# Side-chain changes in a minibinder against a YbjN domain-containing protein

The target is a YbjN domain-containing protein.

Target sequence: MPLLSTLVPLHPTGNDERQPNSMRVREQEYSAQDDAGPVDMLAALFDARGWPCEIVSEDEVTGEVQGSWAKYQIRAIWRGEDNVLQLLCLPDIRVASHKRGEAYELLSLVNEQMWLGHFDIWSNGDVLLYRHGALLGDDGMLSLMQAQALVETAIDECDRFYPAFQFVLWGDKTPKAALESAMVDAAGEA

Starting binder sequence: DIKLKFIENQKEYYEKNPDEMPPPWKELFEIFDEYEWTGDEDIYDELYEKAKEVMIEVVKIKRRNV

Co-folded model of the target and the binder:
Amino acid sequence: MPLLSTLVPLHPTGNDERQPNSMRVREQEYSAQDDAGPVDMLAALFDARGWPCEIVSEDEVTGEVQGSWAKYQIRAIWRGEDNVLQLLCLPDIRVASHKRGEAYELLSLVNEQMWLGHFDIWSNGDVLLYRHGALLGDDGMLSLMQAQALVETAIDECDRFYPAFQFVLWGDKTPKAALESAMVDAAGEA
Amino acid sequence: DIKLKFIENQKEYYEKNPDEMPPPWKELFEIFDEYEWTGDEDIYDELYEKAKEVMIEVVKIKRRNV
Repeated sequence: MPLLSTLVPLHPTGNDERQPNSMRVREQEYSAQDDAGPVDMLAALFDARGWPCEIVSEDEVTGEVQGSWAKYQIRAIWRGEDNVLQLLCLPDIRVASHKRGEAYELLSLVNEQMWLGHFDIWSNGDVLLYRHGALLGDDGMLSLMQAQALVETAIDECDRFYPAFQFVLWGDKTPKAALESAMVDAAGEA
Repeated sequence: DIKLKFIENQKEYYEKNPDEMPPPWKELFEIFDEYEWTGDEDIYDELYEKAKEVMIEVVKIKRRNV
């Protein structure tokens, strides 16, 4: 189901910490508002989807979404000095140290196939994650459409490649064999 | 056990959200329930092979759905 067909209109709703009464007056003066600062826009998106959401700071928001394989944590970190938004999606995968070499090889093969973002393994905690750094325009604003695209892509890529990573981490498949098994293509499927 | 936790978490989710569950999960959860009931180690091995099959089948279903 495409996200666009299920979105409610973006009006700030009952988040008390993010919507003081003065903000409600401004919203009534606009017929619609399609852009906002990235943290506010992503928080509004998460709220509209019913995804548990926490504004960690003025520069960071998290959301929890059920993917195909696990609850994924989405983290967005805004660096306003550079107009850079870091979008992270953590699909709840940790990489055992003895599997790290094979996981790195699989990362290279997976990342070769991606246009937006990439997978990474952070040494602090050996956590596998999707990461995308988006450079926004001079106004530092994010449209609803951009927010949806960023979040949907992160979830979809995690859904797509999660099995390949687990085939390496759980089983004895080589990185190439794991990717082939997870990417049942015309030769395997047709 | 990371693999059992994976199955258990997905089962808990789909019990609360049955309309979202892709069909291949059903058989896996039945085997999981049998393992929990019996403690049979041969069923444990069956669970892991089935979990891998379910991941492949769910990927196929997602790609066919637009």

All structures and outcomes described here are computed predictions, and none has been measured in an experiment.

## Helix 1 and the target's aromatic residues

The first design combines F6→S and Y13→S in the binder's helix 1, and it scores far below the starting binder. Originally, F6 rests against target W69, Y162 and W170, while Y13 lies against target Q66. With both serines, the binder cannot be placed reliably on the target. Losing the rings plausibly removes useful contact surface, though their contributions cannot be separated. The starting binder remains the parent, the best design so far, on which each new design is built.

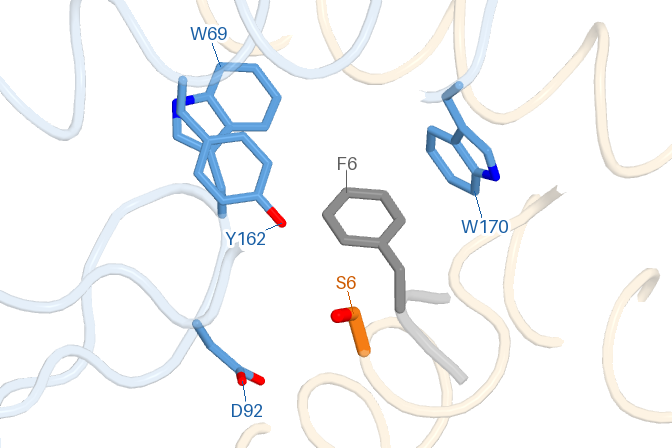
Binder F6→S is shown with the old side chain in gray, the new one in orange, and target W69, D92, Y162 and W170 in blue. Here and below, any dashes link polar atoms that lie close in one sampled model; a bond that most other predictions lack is treated as absent in the text.

With I2→L and F6→G, the design ranks about level with the parent. Glycine gives up the aromatic contacts of F6, but position 2 goes from grazing target W170 to resting on target R94, and binder A51 meets W170. These gains may offset the missing ring, or Y13→S may have been the more costly change in the previous design. Neither change is kept.

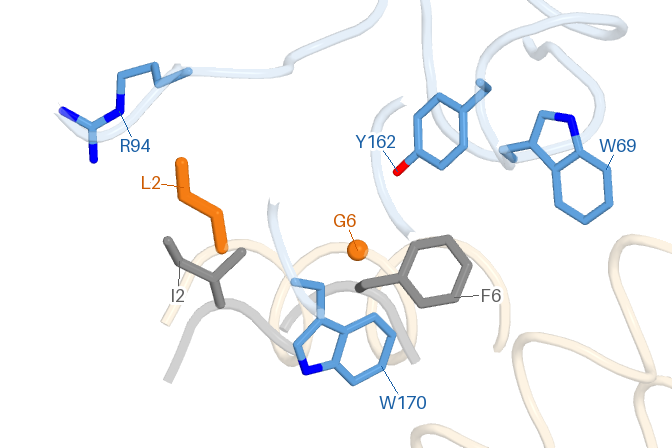
Binder F6→G and I2→L are shown with target W69, R94, Y162 and W170.

## Helix 3 and the surface around target F167

The single change I56→E is predicted to make the binder bind much more tightly. Isoleucine touches only target F167, whereas glutamate preserves that contact and forms a salt bridge with target K173. Glutamate seems suited to this boundary, where its methylene groups can lie against a ring while its carboxylate reaches a positive charge. Elsewhere, binder Y48 gains a hydrogen bond to target D172, A51 meets target W170, and Q10 trades its earlier contacts for a hydrogen bond to the backbone of target W69. This design becomes the parent.

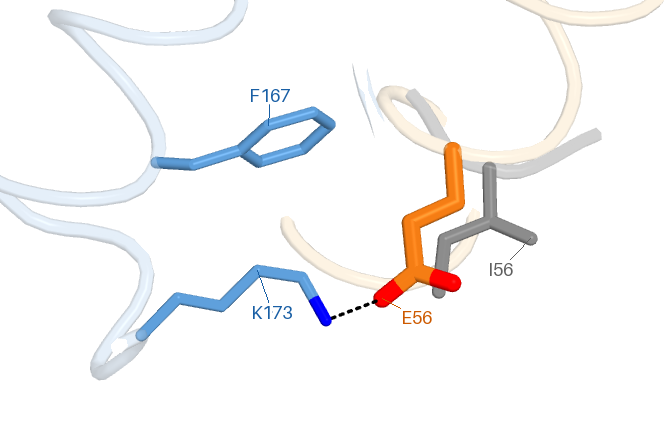
Binder I56→E is shown beside target F167 and K173, with the old binder laid onto the new pose.

Pairing Y48→F with E56→R has a strongly negative predicted effect. Y48 rests on target W170 and hydrogen-bonds to its backbone and to target D172, while phenylalanine, lacking the hydroxyl, holds no lasting contact. R56 still touches target F167, but loses the salt bridge and probably brings a like charge near target K173. Either loss could explain the result, and the parent stays.

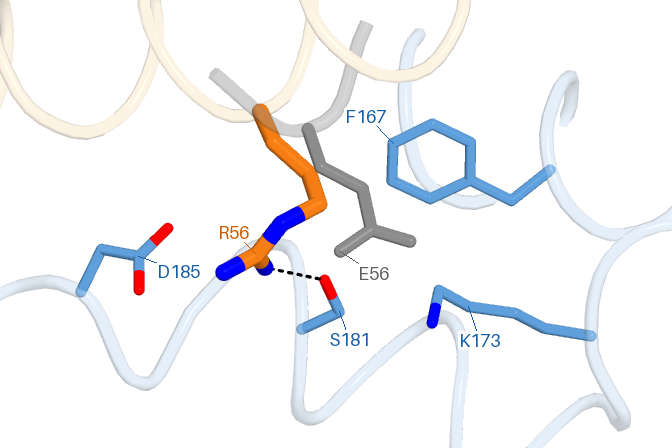
Binder E56→R is shown with target F167, K173, S181 and D185.

Near the end of helix 3, K62→F and R63→E give a design that ranks far lower than the parent. K62 normally lies along target W69 and hydrogen-bonds to the backbone of target S68, while R63 touches target M183 and bonds to the backbone of A182. Neither replacement side chain can ordinarily donate such a bond, but the design has no dependable placement from which to confirm this explanation. Both changes are dropped.

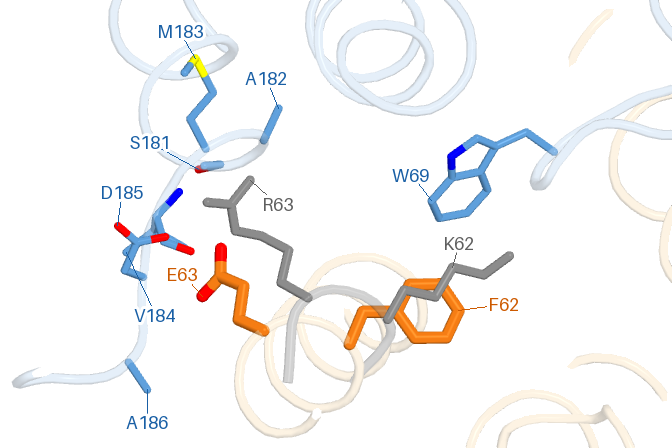
Binder R63→E and K62→F are shown with target W69 and S181 through A186, with the variant laid onto the earlier design's pose.

Together, M55→W and R63→F are expected to reduce affinity sharply. M55 sits among target W69, P163, Q166, F167 and W170. Tryptophan keeps these neighbours, adds target Y162 and bonds to the P163 backbone, yet binder F6 parts from W69 and binder A51 from W170. The large ring may therefore gain its contacts by displacing others. F63 also loses the backbone bond to target A182, so the cause is not isolated. The parent is retained.

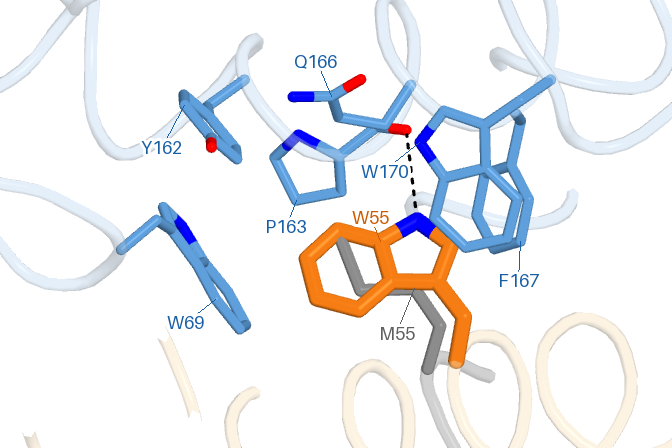
Binder M55→W is shown among target W69, Y162, P163, Q166, F167 and W170.

The design with K3→M and M55→L scores above the parent. Leucine contacts target W69, F167 and W170 but no longer P163 or Q166, and binder F6 now reaches Q166. In helix 1, M3 lies against W170 as lysine did. An uncharged side chain may suit that ring better, and leucine, being less flexible than methionine, may cost less to hold in place. Neither can be credited alone, and both pass into the new parent.

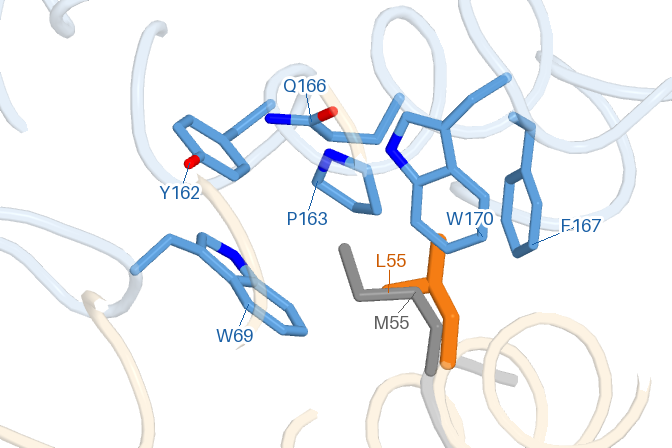
Binder M55→L is shown among target W69, Y162, P163, Q166, F167 and W170.

## Helix 2 and the margins of the interface

In helix 2, K26→Q leaves predicted affinity essentially unchanged. Neither lysine nor glutamine makes persistent contact with the target, which probably explains why removing the charge matters so little. The parent keeps K26.

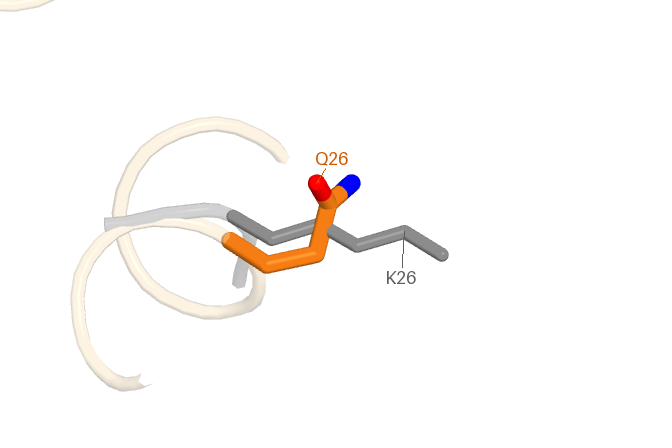
Binder K26→Q is shown with no target residue close enough to be drawn.

A binder carrying M3→S and E56→V is predicted to bind far more weakly. Serine still touches target W170, though it offers less nonpolar surface. Valine maintains contact with target F167 but cannot pair with target K173. Although S3 may contribute, the result agrees with those for isoleucine and arginine at position 56, suggesting that covering F167 is no substitute for the salt bridge. Neither change is adopted.

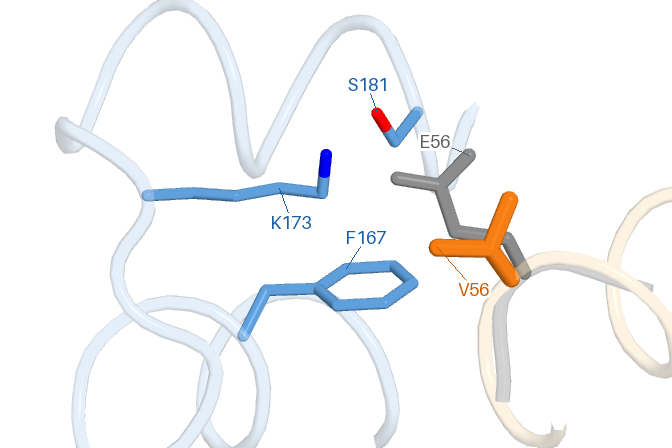
Binder E56→V is shown with target F167, K173 and S181.

On its own, R63→A scores about the same as the parent. The hydrogen bond to the backbone of target A182 disappears, and alanine touches target A186 instead. That bond thus seems dispensable, which points toward K62→F and M55→W in the earlier pairs, although glutamate or phenylalanine at position 63 could carry penalties that alanine does not. The parent retains R63.

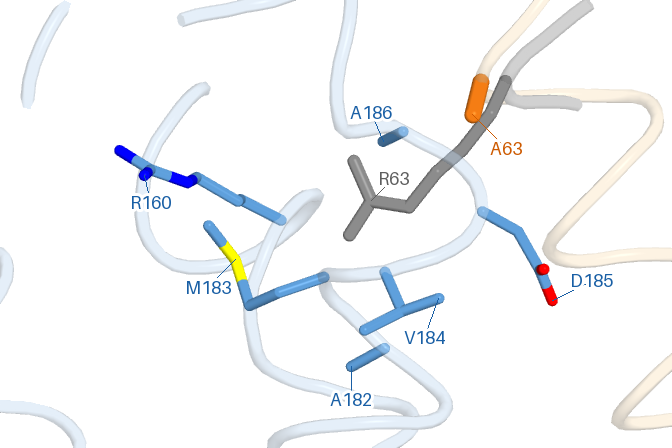
Binder R63→A is shown with target R160 and A182 through A186.

The predicted effect of I2→V is neutral. Valine meets target L169 and W170 just as isoleucine does, so the extra carbon appears to add little. Binder L55 gains contact with target Q166, while binder Y48 loses its bond to the W170 backbone, with no clear net consequence. The change is not carried forward.

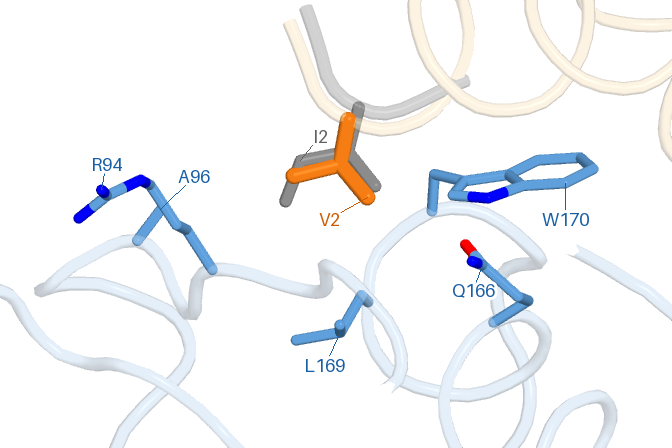
Binder I2→V is shown with target R94, A96, Q166, L169 and W170.

## The patch around target W69 and W170

Combining F6→W with L55→F yields a design that scores far below the parent. W6 keeps target Y162 and W170 but loses W69 and Q166. F55 adds target P163 and Q166 to the contacts made by leucine, while binder V59 separates from target A182. Two enlarged side chains may crowd this shared patch, and as with W55, broader contact at position 55 does not come with a better design. The parent is unchanged.

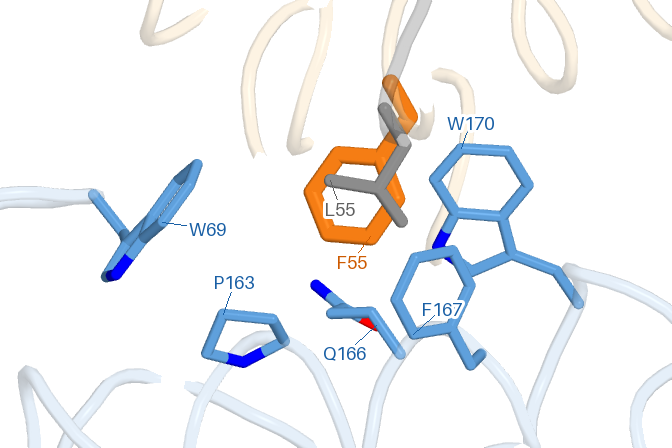
Binder L55→F is shown among target W69, P163, Q166, F167 and W170.

The changes F6→N and A51→I are expected to reduce affinity greatly. Asparagine only brushes target W69, A70 and Y162, and isoleucine fails to keep alanine's contact with target W170. Binder I2 also leaves W170 for target R94, and binder Y48 and K52 lose their bonds to target D172. Because glycine at position 6 was tolerated alongside L2, the missing ring may not be the whole explanation, and added bulk at position 51 could be shifting helix 3. Both changes are discarded.

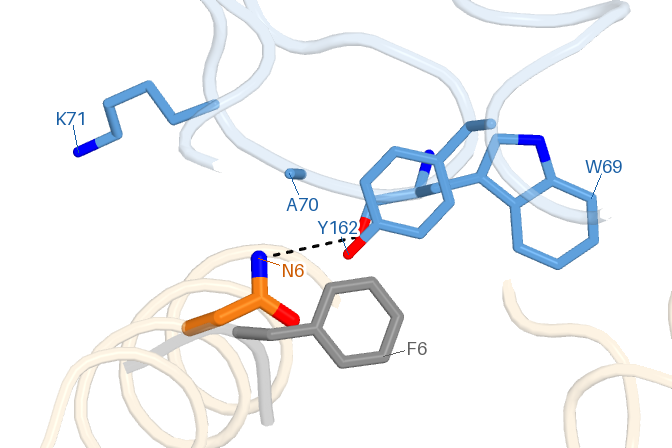
Binder F6→N is shown with target W69, A70, K71 and Y162, with the old binder laid onto the new pose.

When F6→W is paired with Y48→F, the design ranks much lower than the parent. W6 again loses target W69. F48 lies against target W170 and D172 without tyrosine's hydrogen bonds, and the salt bridge from binder K52 to D172 disappears. Each change has now appeared in two poorly ranked designs, which casts suspicion on both without isolating either. Neither is kept.

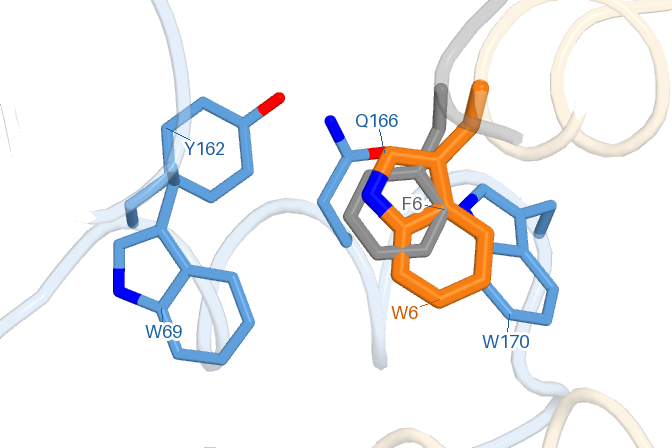
Binder F6→W is shown with target W69, Y162, Q166 and W170.

## Along helix 1 and into helix 2

For M3→Y with Y13→H, the predicted effect is strongly negative. Y3 stays against target W170, but binder I2 loses that contact and binder Y48 loses its bond to target D172, perhaps because the ring displaces its neighbours. The smaller H13 only skims target Q66, on which tyrosine rested. New hydrogen bonds from binder N9 to Q66 and from binder Q10 to the backbone of target S68 apparently do not compensate, and the parent stands.

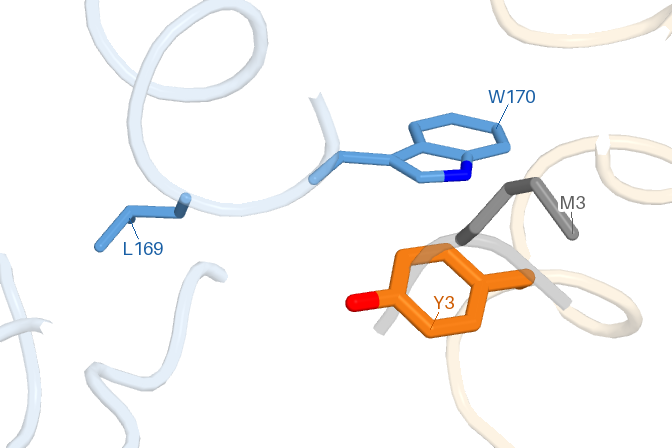
Binder M3→Y is shown beside target L169 and W170.

Introducing I2→E and W25→Y is expected to enhance affinity. Position 2 leaves target L169 and W170 to lie against target I93 and R94, where glutamate hydrogen-bonds to the R94 backbone. Binder K5 and N9 now engage target D92, and N9 also touches target A70. In helix 2, Y25 makes only glancing contact with target W69, as tryptophan did. The new contacts suggest a polar anchor for helix 1, though a contribution from Y25 cannot be excluded. Both changes are kept.

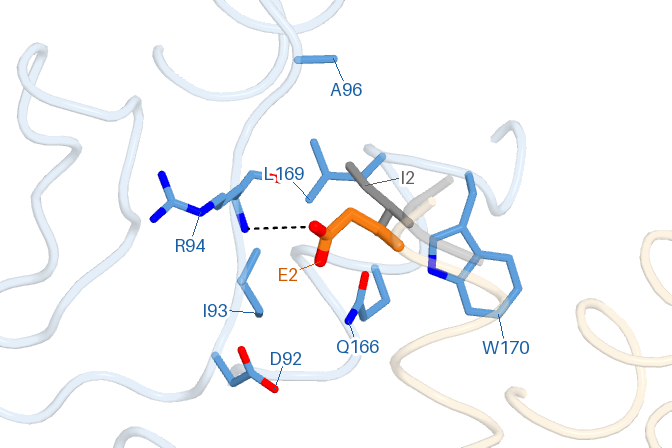
Binder I2→E is shown with target D92, I93, R94, A96, Q166, L169 and W170.

## The whole interface

This last design is the best overall. It carries I2→E, K3→M, W25→Y, M55→L and I56→E, ranks far higher than the starting binder, and has a confidently predicted interface.

Final binder sequence: DEMLKFIENQKEYYEKNPDEMPPPYKELFEIFDEYEWTGDEDIYDELYEKAKEVLEEVVKIKRRNV

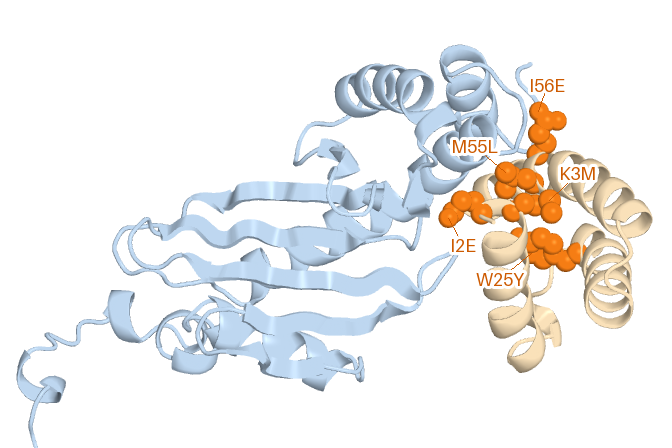
The final complex is shown with the target in pale blue, the binder in pale orange, and side chains that differ from the start as orange spheres.

The predictions favor a binder whose helices 1 and 3 cover target W69, Y162, F167 and W170 with nonpolar side chains of fitting size: methionine at position 3, phenylalanine at 6, alanine at 51 and leucine at 55. Around this core, they favor complementary polar groups. The clearest case is glutamate at 56, paired with target K173. Evidence from paired changes also supports tyrosine at 48 near target D172, tyrosine at 13 against target Q66, lysine at 62 by target S68 and W69, and glutamate at 2 on the target loop containing R94.

Lower-ranked designs suggest avoiding aromatic rings at binder positions 3, 55 and 62, tryptophan at 6, added bulk at 51, smaller residues at 13, and loss of the Y48 hydroxyl or the E56 carboxylate, although most of these changes are never seen in isolation. Binder positions 26 and 63 appear more permissive, accepting glutamine and alanine, respectively, with little change in predicted affinity.